# Substitutions in a minibinder against translation initiation factor 2

The target is translation initiation factor 2.

Target sequence: MQAFATETITRAALAAGLPKGRVIDLVKKDNLTLDRPRLELQFLPERYTRTGRKLAVTRTKTEQIRKRELYEVELTVNANVLADDRAWLEAFSLDFVAHLPRGGNDSRGNWIKVRTREATFSRAPDKRVGNAVIEVFTRANRLFVLTFTGRITDEEREALIPSFALDLTIKNS

Starting binder sequence: GIKEYTVVIKNVIFETKYGMELDVEFRVTQEVEDDDDDDEELEERAKELALDAVKEYVKEYAKEYGLKVLNDNYEVEKVRAN

A model of the two together, with the target as the first chain:
Amino acid sequence: MQAFATETITRAALAAGLPKGRVIDLVKKDNLTLDRPRLELQFLPERYTRTGRKLAVTRTKTEQIRKRELYEVELTVNANVLADDRAWLEAFSLDFVAHLPRGGNDSRGNWIKVRTREATFSRAPDKRVGNAVIEVFTRANRLFVLTFTGRITDEEREALIPSFALDLTIKNS
Amino acid sequence: GIKEYTVVIKNVIFETKYGMELDVEFRVTQEVEDDDDDDEELEERAKELALDAVKEYVKEYAKEYGLKVLNDNYEVEKVRAN
């Protein structure tokens, strides 16, 4: 799941104009003094929900194949884009989201759903504190919260035995 | 009289409810009383007053948006008379 998420996020970021080598995984202790613009990723712990749903039963002349879902898996990724230029940041943010797919297949062919949620800090109204007026000047970053949802499945294969010809079966364990 | 300064304060660091650090800048329009002080004294006073105002506001801002304040060593990036 994490490899798919990293690839998906990196592809969308490059397409939106992020220079190569600027997607940083914070868990690997990447240096926060890296050049801007950059995209910092934090992978939250995967959440597993046991399901056990039956997905398919397929029969051939020689075998029966039962496919079931064992778990639904959810991975949340905090993606924080940091930039010096506000106009670039605004354009990148729109293009990045536009290049995120609704989903894709992992290396095993399992469909992974992608959801985009932006958790930006809204501008606060100007605030007077004594003889000062304070405004938030948020040119520095934009936060996205991304959710990747997939399934862990199992296939159980059982040989179909002709009534008088076959003696044994090999089963998946 | 009254003089007005724009003070930009940086290195204000929060932690989000998702555990990610944010580096936020604040722009302060600071009024300072001009009691025949020279420009350098007024500028320095504007910096000090703006830092104090931001330190007070940061607590309120963090509470409103569910943030945790991680530091108190804020820095003046720039100051100019308006």

All structures and binding effects described here are computed, not measured.

## L22->K + R27->H + A53->Y

What does L22->K + R27->H + A53->Y in the binder do to affinity for the target?

Result: Predicted affinity stays about the same. Binder positions 22 and 27 lie in strand 3, and 53 in helix 1. Neither design can be placed reliably on the target, so there are no contacts to compare. The starting design remains the running best.

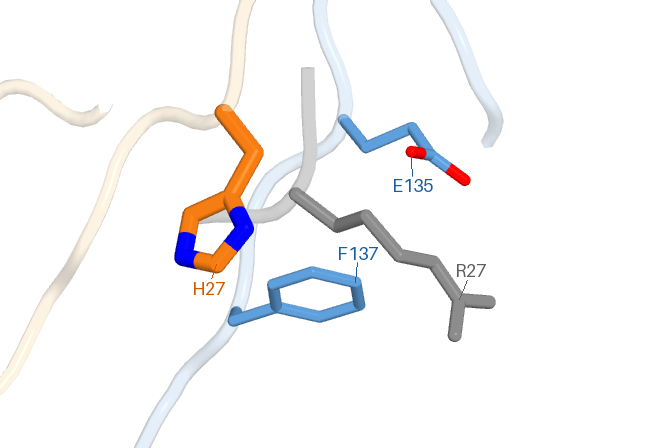
Binder R27->H, with the old side chain in gray, the new one in orange, and target E135 and F137 in blue. Dashes in these pictures mark polar contacts in a single prediction; the description keeps to bonds found in a majority of the models.

## M20->E + R27->P + Y61->Q

Is M20->E + R27->P + Y61->Q likely to improve, impair or maintain binding?

Result: It likely impairs binding and is dropped. The binder still has no dependable placement. Proline lacks the backbone NH used in strand pairing and may disturb strand 3, but its effect cannot be separated from the other two substitutions.

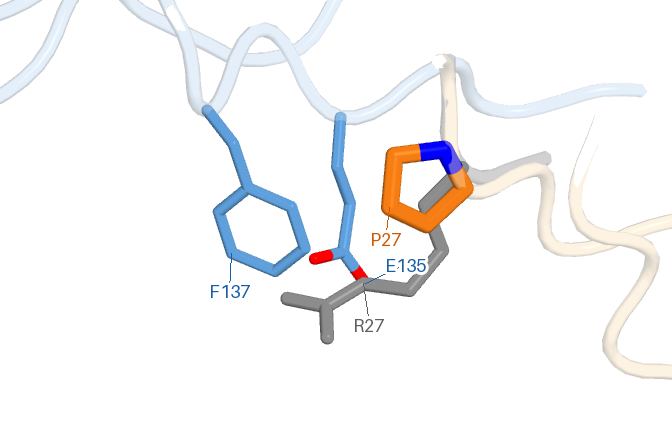
Binder R27->P near target E135 and F137.

## L22->N + F26->L + T29->F

Would ordering L22->N + F26->L + T29->F give me a better binder?

Result: No, the prediction is a worse binder. Within strand 3, a leucine turns polar, one aromatic ring goes and another appears. With the docking uncertain, contacts cannot explain the decline.

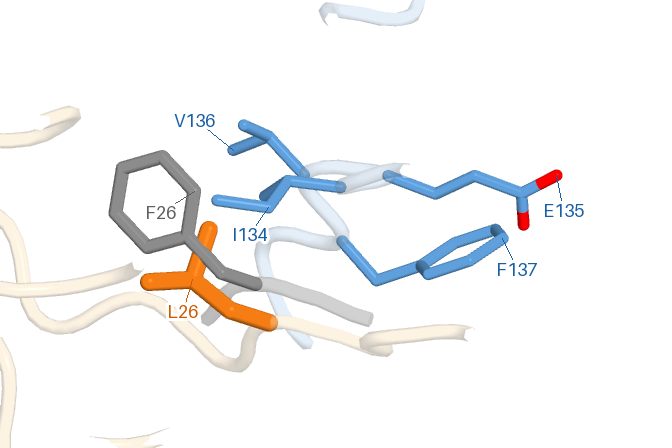
Binder F26->L beside target I134, E135, V136 and F137.

## N71->K

Does N71->K improve complementarity with the target?

Result: No, modelled binding is essentially unchanged. Adding a positive charge to this binder loop leaves the binding mode unresolved, and the substitution is not kept.

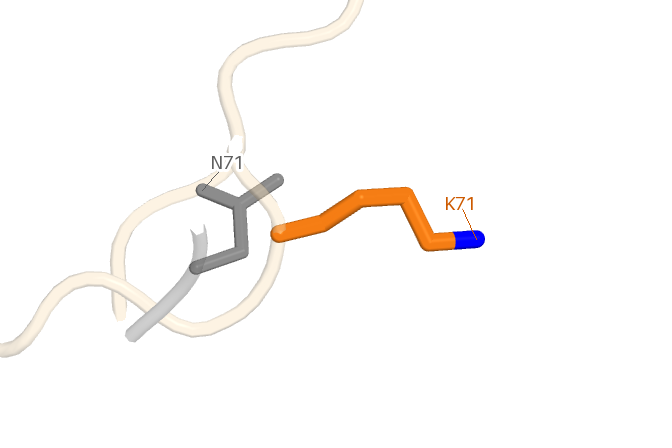
Binder N71->K, with no target residue near enough to draw.

## E21->Y + V28->Q + Y57->E

How does affinity respond to E21->Y + V28->Q + Y57->E?

Result: Predicted affinity falls, so the starting design stays. Strand 3 trades an acid for a ring and a valine for a polar amide, while helix 1 trades a ring for an acid. No trustworthy complex shows which is responsible.

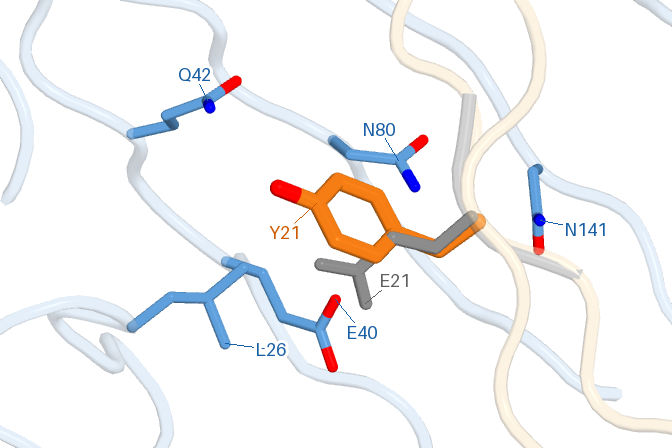
Binder E21->Y among target L26, E40, Q42, N80 and N141.

## L22->I + E25->D + A53->W

Should I expect L22->I + E25->D + A53->W to improve, impair or maintain binding?

Result: It likely maintains binding. Unlike the start, this mutant has definable contacts: binder I22 rests against target N141, binder D25 pairs its backbone with target F137, and binder W53 meets target V129, G130 and A132. They bring no clear predicted gain, and the substitutions are set aside.

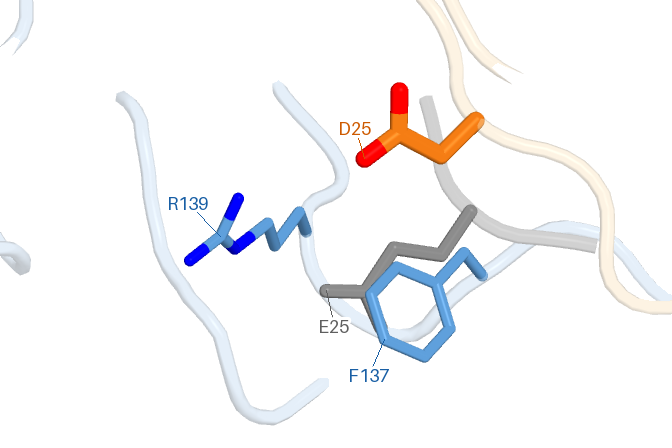
Binder E25->D near target F137 and R139.

## Y18->N

Would Y18->N be a better binder than the running best?

Result: No, it is predicted to be equivalent and is not kept. Whether this binder loop carries a large ring or a small amide, the binder finds no convincing seat on the target.

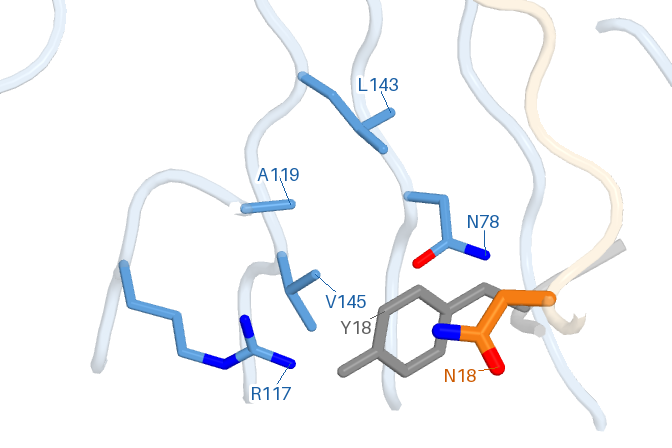
Binder Y18->N with target N78, R117, A119, L143 and V145.

## E21->H

Does E21->H improve the fit at the interface?

Result: Yes, predicted binding improves greatly, and this mutant becomes the running best. The previously unplaced binder now docks in a defined way. In strand 3, its H21 makes backbone hydrogen bonds to target E40 and N80, and also lies against E40 and forms a further hydrogen bond with it. Plausibly, the old glutamate was repelled by that acid, whereas histidine can donate a hydrogen bond to it. Tyrosine also removed the charge earlier, but its two accompanying substitutions obscure the comparison.

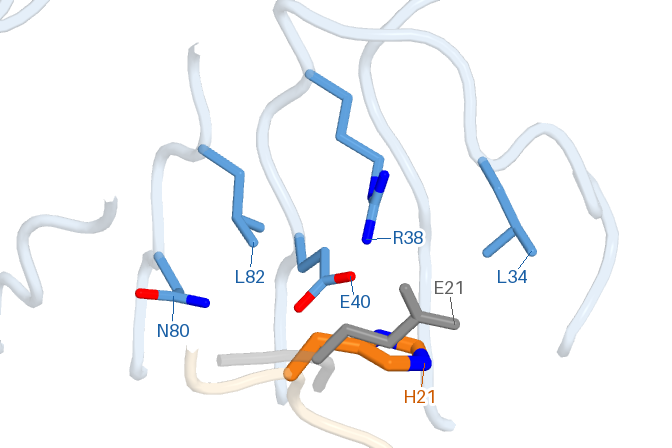
Binder E21->H among target L34, R38, E40, N80 and L82.

## K10->Y + Y18->N + L22->Q

What does adding K10->Y + Y18->N + L22->Q do to affinity?

Result: It raises predicted affinity, and all three substitutions join H21 in the running best. In strand 1, binder K10 had no lasting contact, while Y10 leans against target R139, where a ring may suit better than another positive charge. Binder N18 and Q22 keep their predecessors' contacts with target Q42 and F121, respectively.

Elsewhere, binder H21 gains contact with target L82, binder D23 a backbone hydrogen bond with target R139, and binder E25 contact with target F137. Strand 3 seems to sit more snugly, though no single substitution can take the credit.

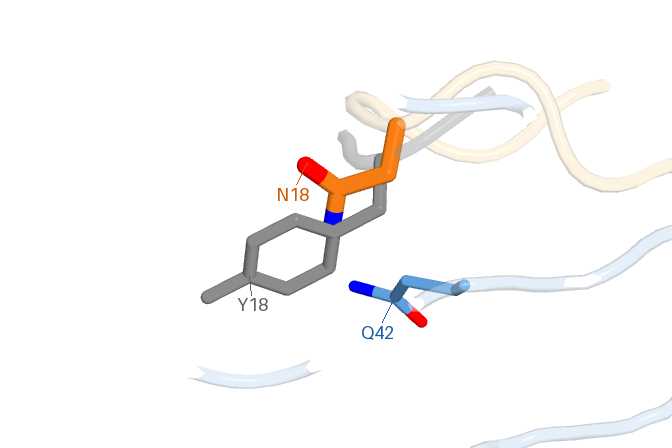
Binder Y18->N beside target Q42.

## E77->Q

Is E77->Q likely to strengthen, weaken or preserve binding?

Result: It likely weakens binding severely and is discarded. Binder E77, in strand 4, forms salt bridges with target R86 and R139. Glutamine is similar in size but neutral, and with it the binder loses its defined placement, suggesting that the charge is what matters.

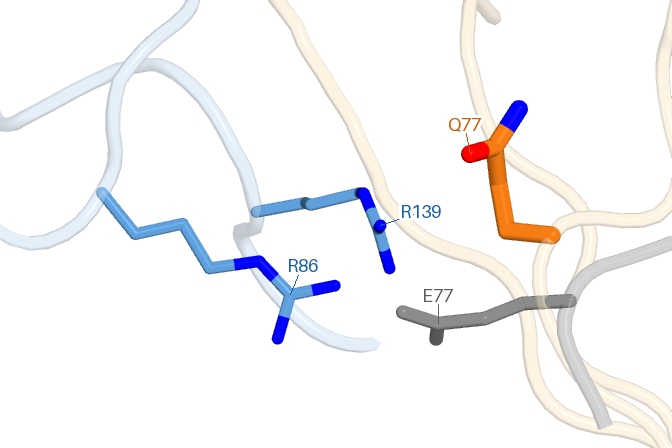
Binder E77->Q with target R86 and R139.

## R27->N + Y61->F + E77->R

Would ordering R27->N + Y61->F + E77->R improve on the binder I have now?

Result: No, it is predicted to be far worse, with no reliable docking. In the running best, binder R27 pairs its backbone with target E135 and lies against target F137, while binder Y61 touches target V136. Reversing the charge of binder E77 beside two target arginines is a likely culprit, given E77->Q, but the other substitutions may contribute.

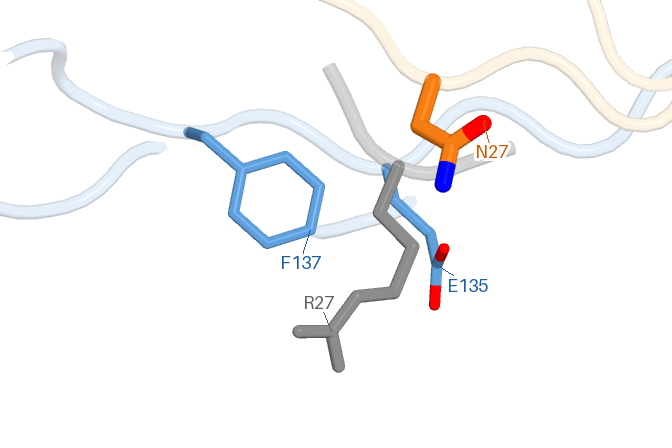
Binder R27->N near target E135 and F137.

## M20->Q + Q22->V + D23->L

Does M20->Q + Q22->V + D23->L make the surfaces more complementary?

Result: No, modelled binding worsens sharply and the complex becomes uncertain. Binder M20 had nestled among target L26, N78, N80 and F121, with binder Q22 also touching F121. Binder D23 had a salt bridge to target R36 and backbone hydrogen bonds with target R139, A140 and N141. Losing either the nonpolar methionine or the acid could be costly, but this mutant isolates neither.

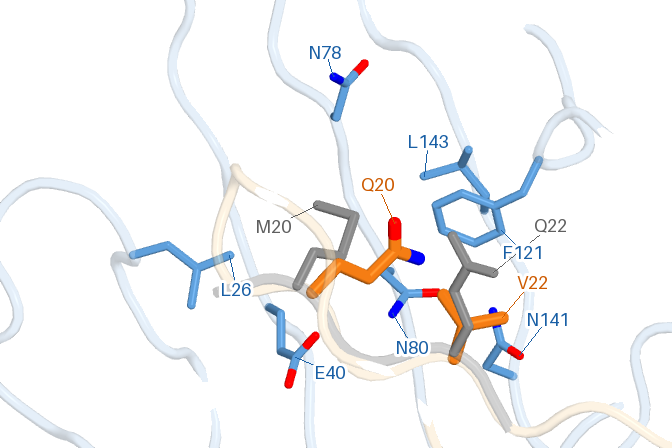
Binder M20->Q + Q22->V amid target residues including L26, N78, N80 and F121.

## E25->I

What happens to affinity with E25->I?

Result: Predicted affinity drops steeply, and the binder no longer settles in a clear position. Binder E25, in strand 3, pairs its backbone with target F137 and forms a salt bridge with target R139, resting against both. Isoleucine generally suits strands but cannot replace the charge pairing, which probably explains the loss.

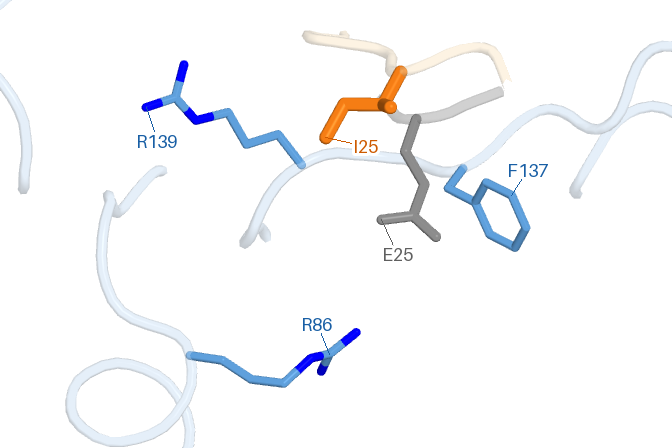
Binder E25->I with target R86, F137 and R139.

## Y65->R

Is Y65->R expected to improve, impair or maintain binding?

Result: It is expected to impair binding greatly. From helix 1, binder Y65 hydrogen-bonds to the backbone of target R123 and A124, whereas arginine only grazes A124. Binder H21 also loses target L82, and new contacts from binder N18, M20 and D23 do not compensate. Tyrosine's rigid ring presumably holds its hydroxyl where this target loop can use it.

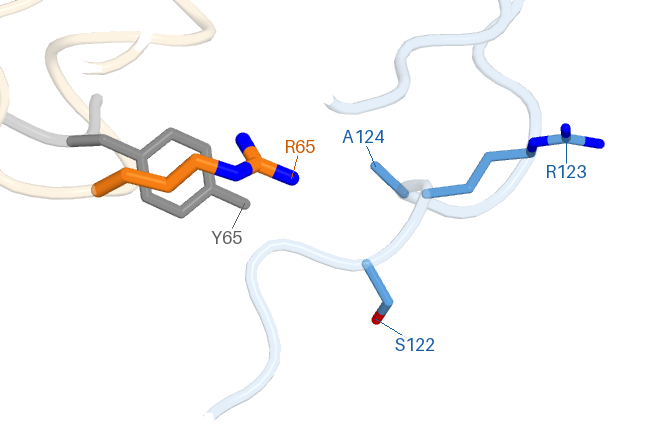
Binder Y65->R beside target S122, R123 and A124.

## K59->A + Y65->N + Y74->L

Would K59->A + Y65->N + Y74->L give me a stronger binder?

Result: No, the prediction is a weaker one. Binder positions 59, in helix 1, and 74, in a loop, make no persistent target contact before or after. Binder N65 merely brushes target R123 and A124, probably being too short for tyrosine's hydrogen bonds. Binder T16 gains target F121, but binder H21, E25 and Y57 lose side-by-side contact with target L82, F137 and V129, respectively. The decline fits a need for Y65, though three substitutions act together.

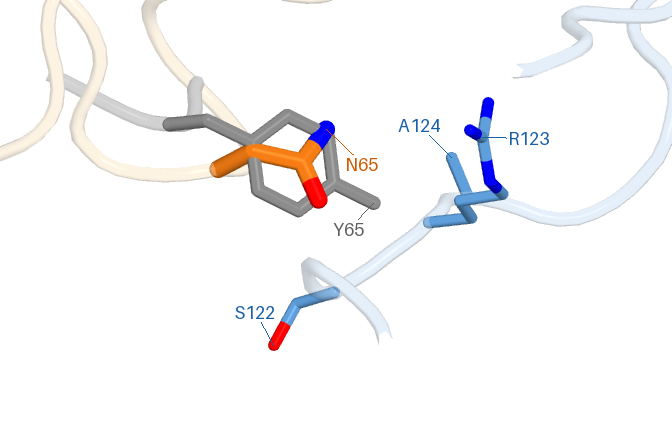
Binder Y65->N beside target S122, R123 and A124.

## V8->A

Does V8->A improve complementarity at the interface?

Result: No, computed binding is much worse. Binder V8, in strand 1, only skims target R139, so losing that contact hardly explains the size of the effect. Binder D23 also loses its backbone hydrogen bond with target A140, and binder V24 and Y57 lose target V136 and V129, respectively. Valine may brace the binder's sheet and so position other residues.

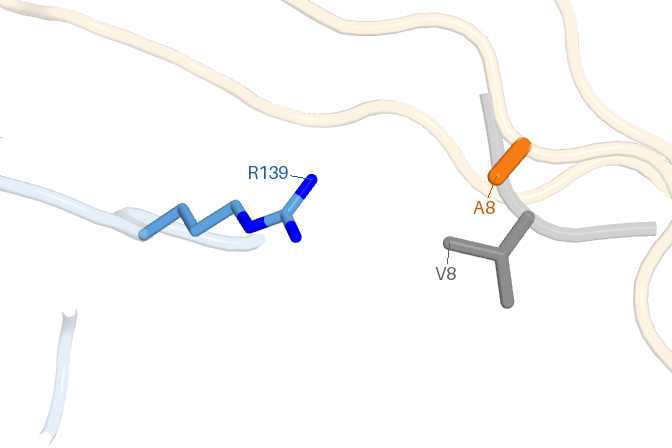
Binder V8->A near target R139.

## K10->Y + Y18->N + E21->H + L22->Q

The overall best design carries these four substitutions and is predicted to bind far better than the start.

Final sequence: GIKEYTVVIYNVIFETKNGMHQDVEFRVTQEVEDDDDDDEELEERAKELALDAVKEYVKEYAKEYGLKVLNDNYEVEKVRAN

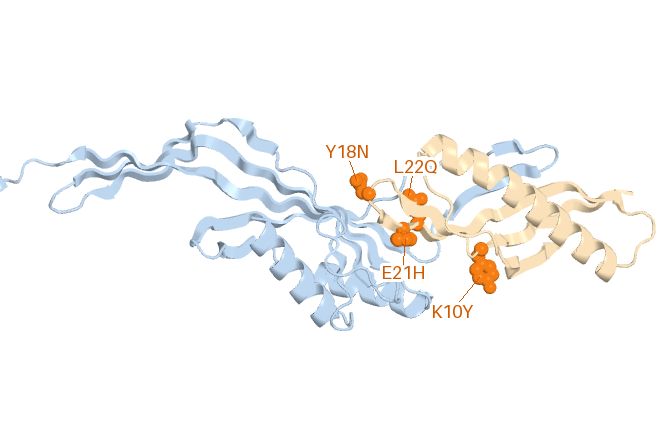
The whole complex, with the target in pale blue, the binder in pale orange and the substituted side chains as orange spheres.

What does this target want from a binder?

The predictions favor a binder strand that pairs with the target's backbone, here through binder D23, E25, R27 and T29 along the stretch from target V133 to A140. Nonpolar binder V24, F26 and V28, helped by Y57 and Y61 from the helix, cover target I134 and V136, while binder M20 fits against target L26 and F121.

They also favor histidine at binder position 21, facing target E40, and acids at binder positions 23, 25 and 77, facing target R36, R86 and R139. Single substitutions support the choices at 21, 25 and 77, as well as tyrosine at 65 and valine at 8. Binder Y10, N18 and Q22 are supported only as a group.

The predictions argue against restoring the acid at binder position 21, neutralizing or reversing the acids that face the target's arginines, giving up the hydrogen bonds of binder Y65, or shrinking binder V8, however slight its direct contact looks.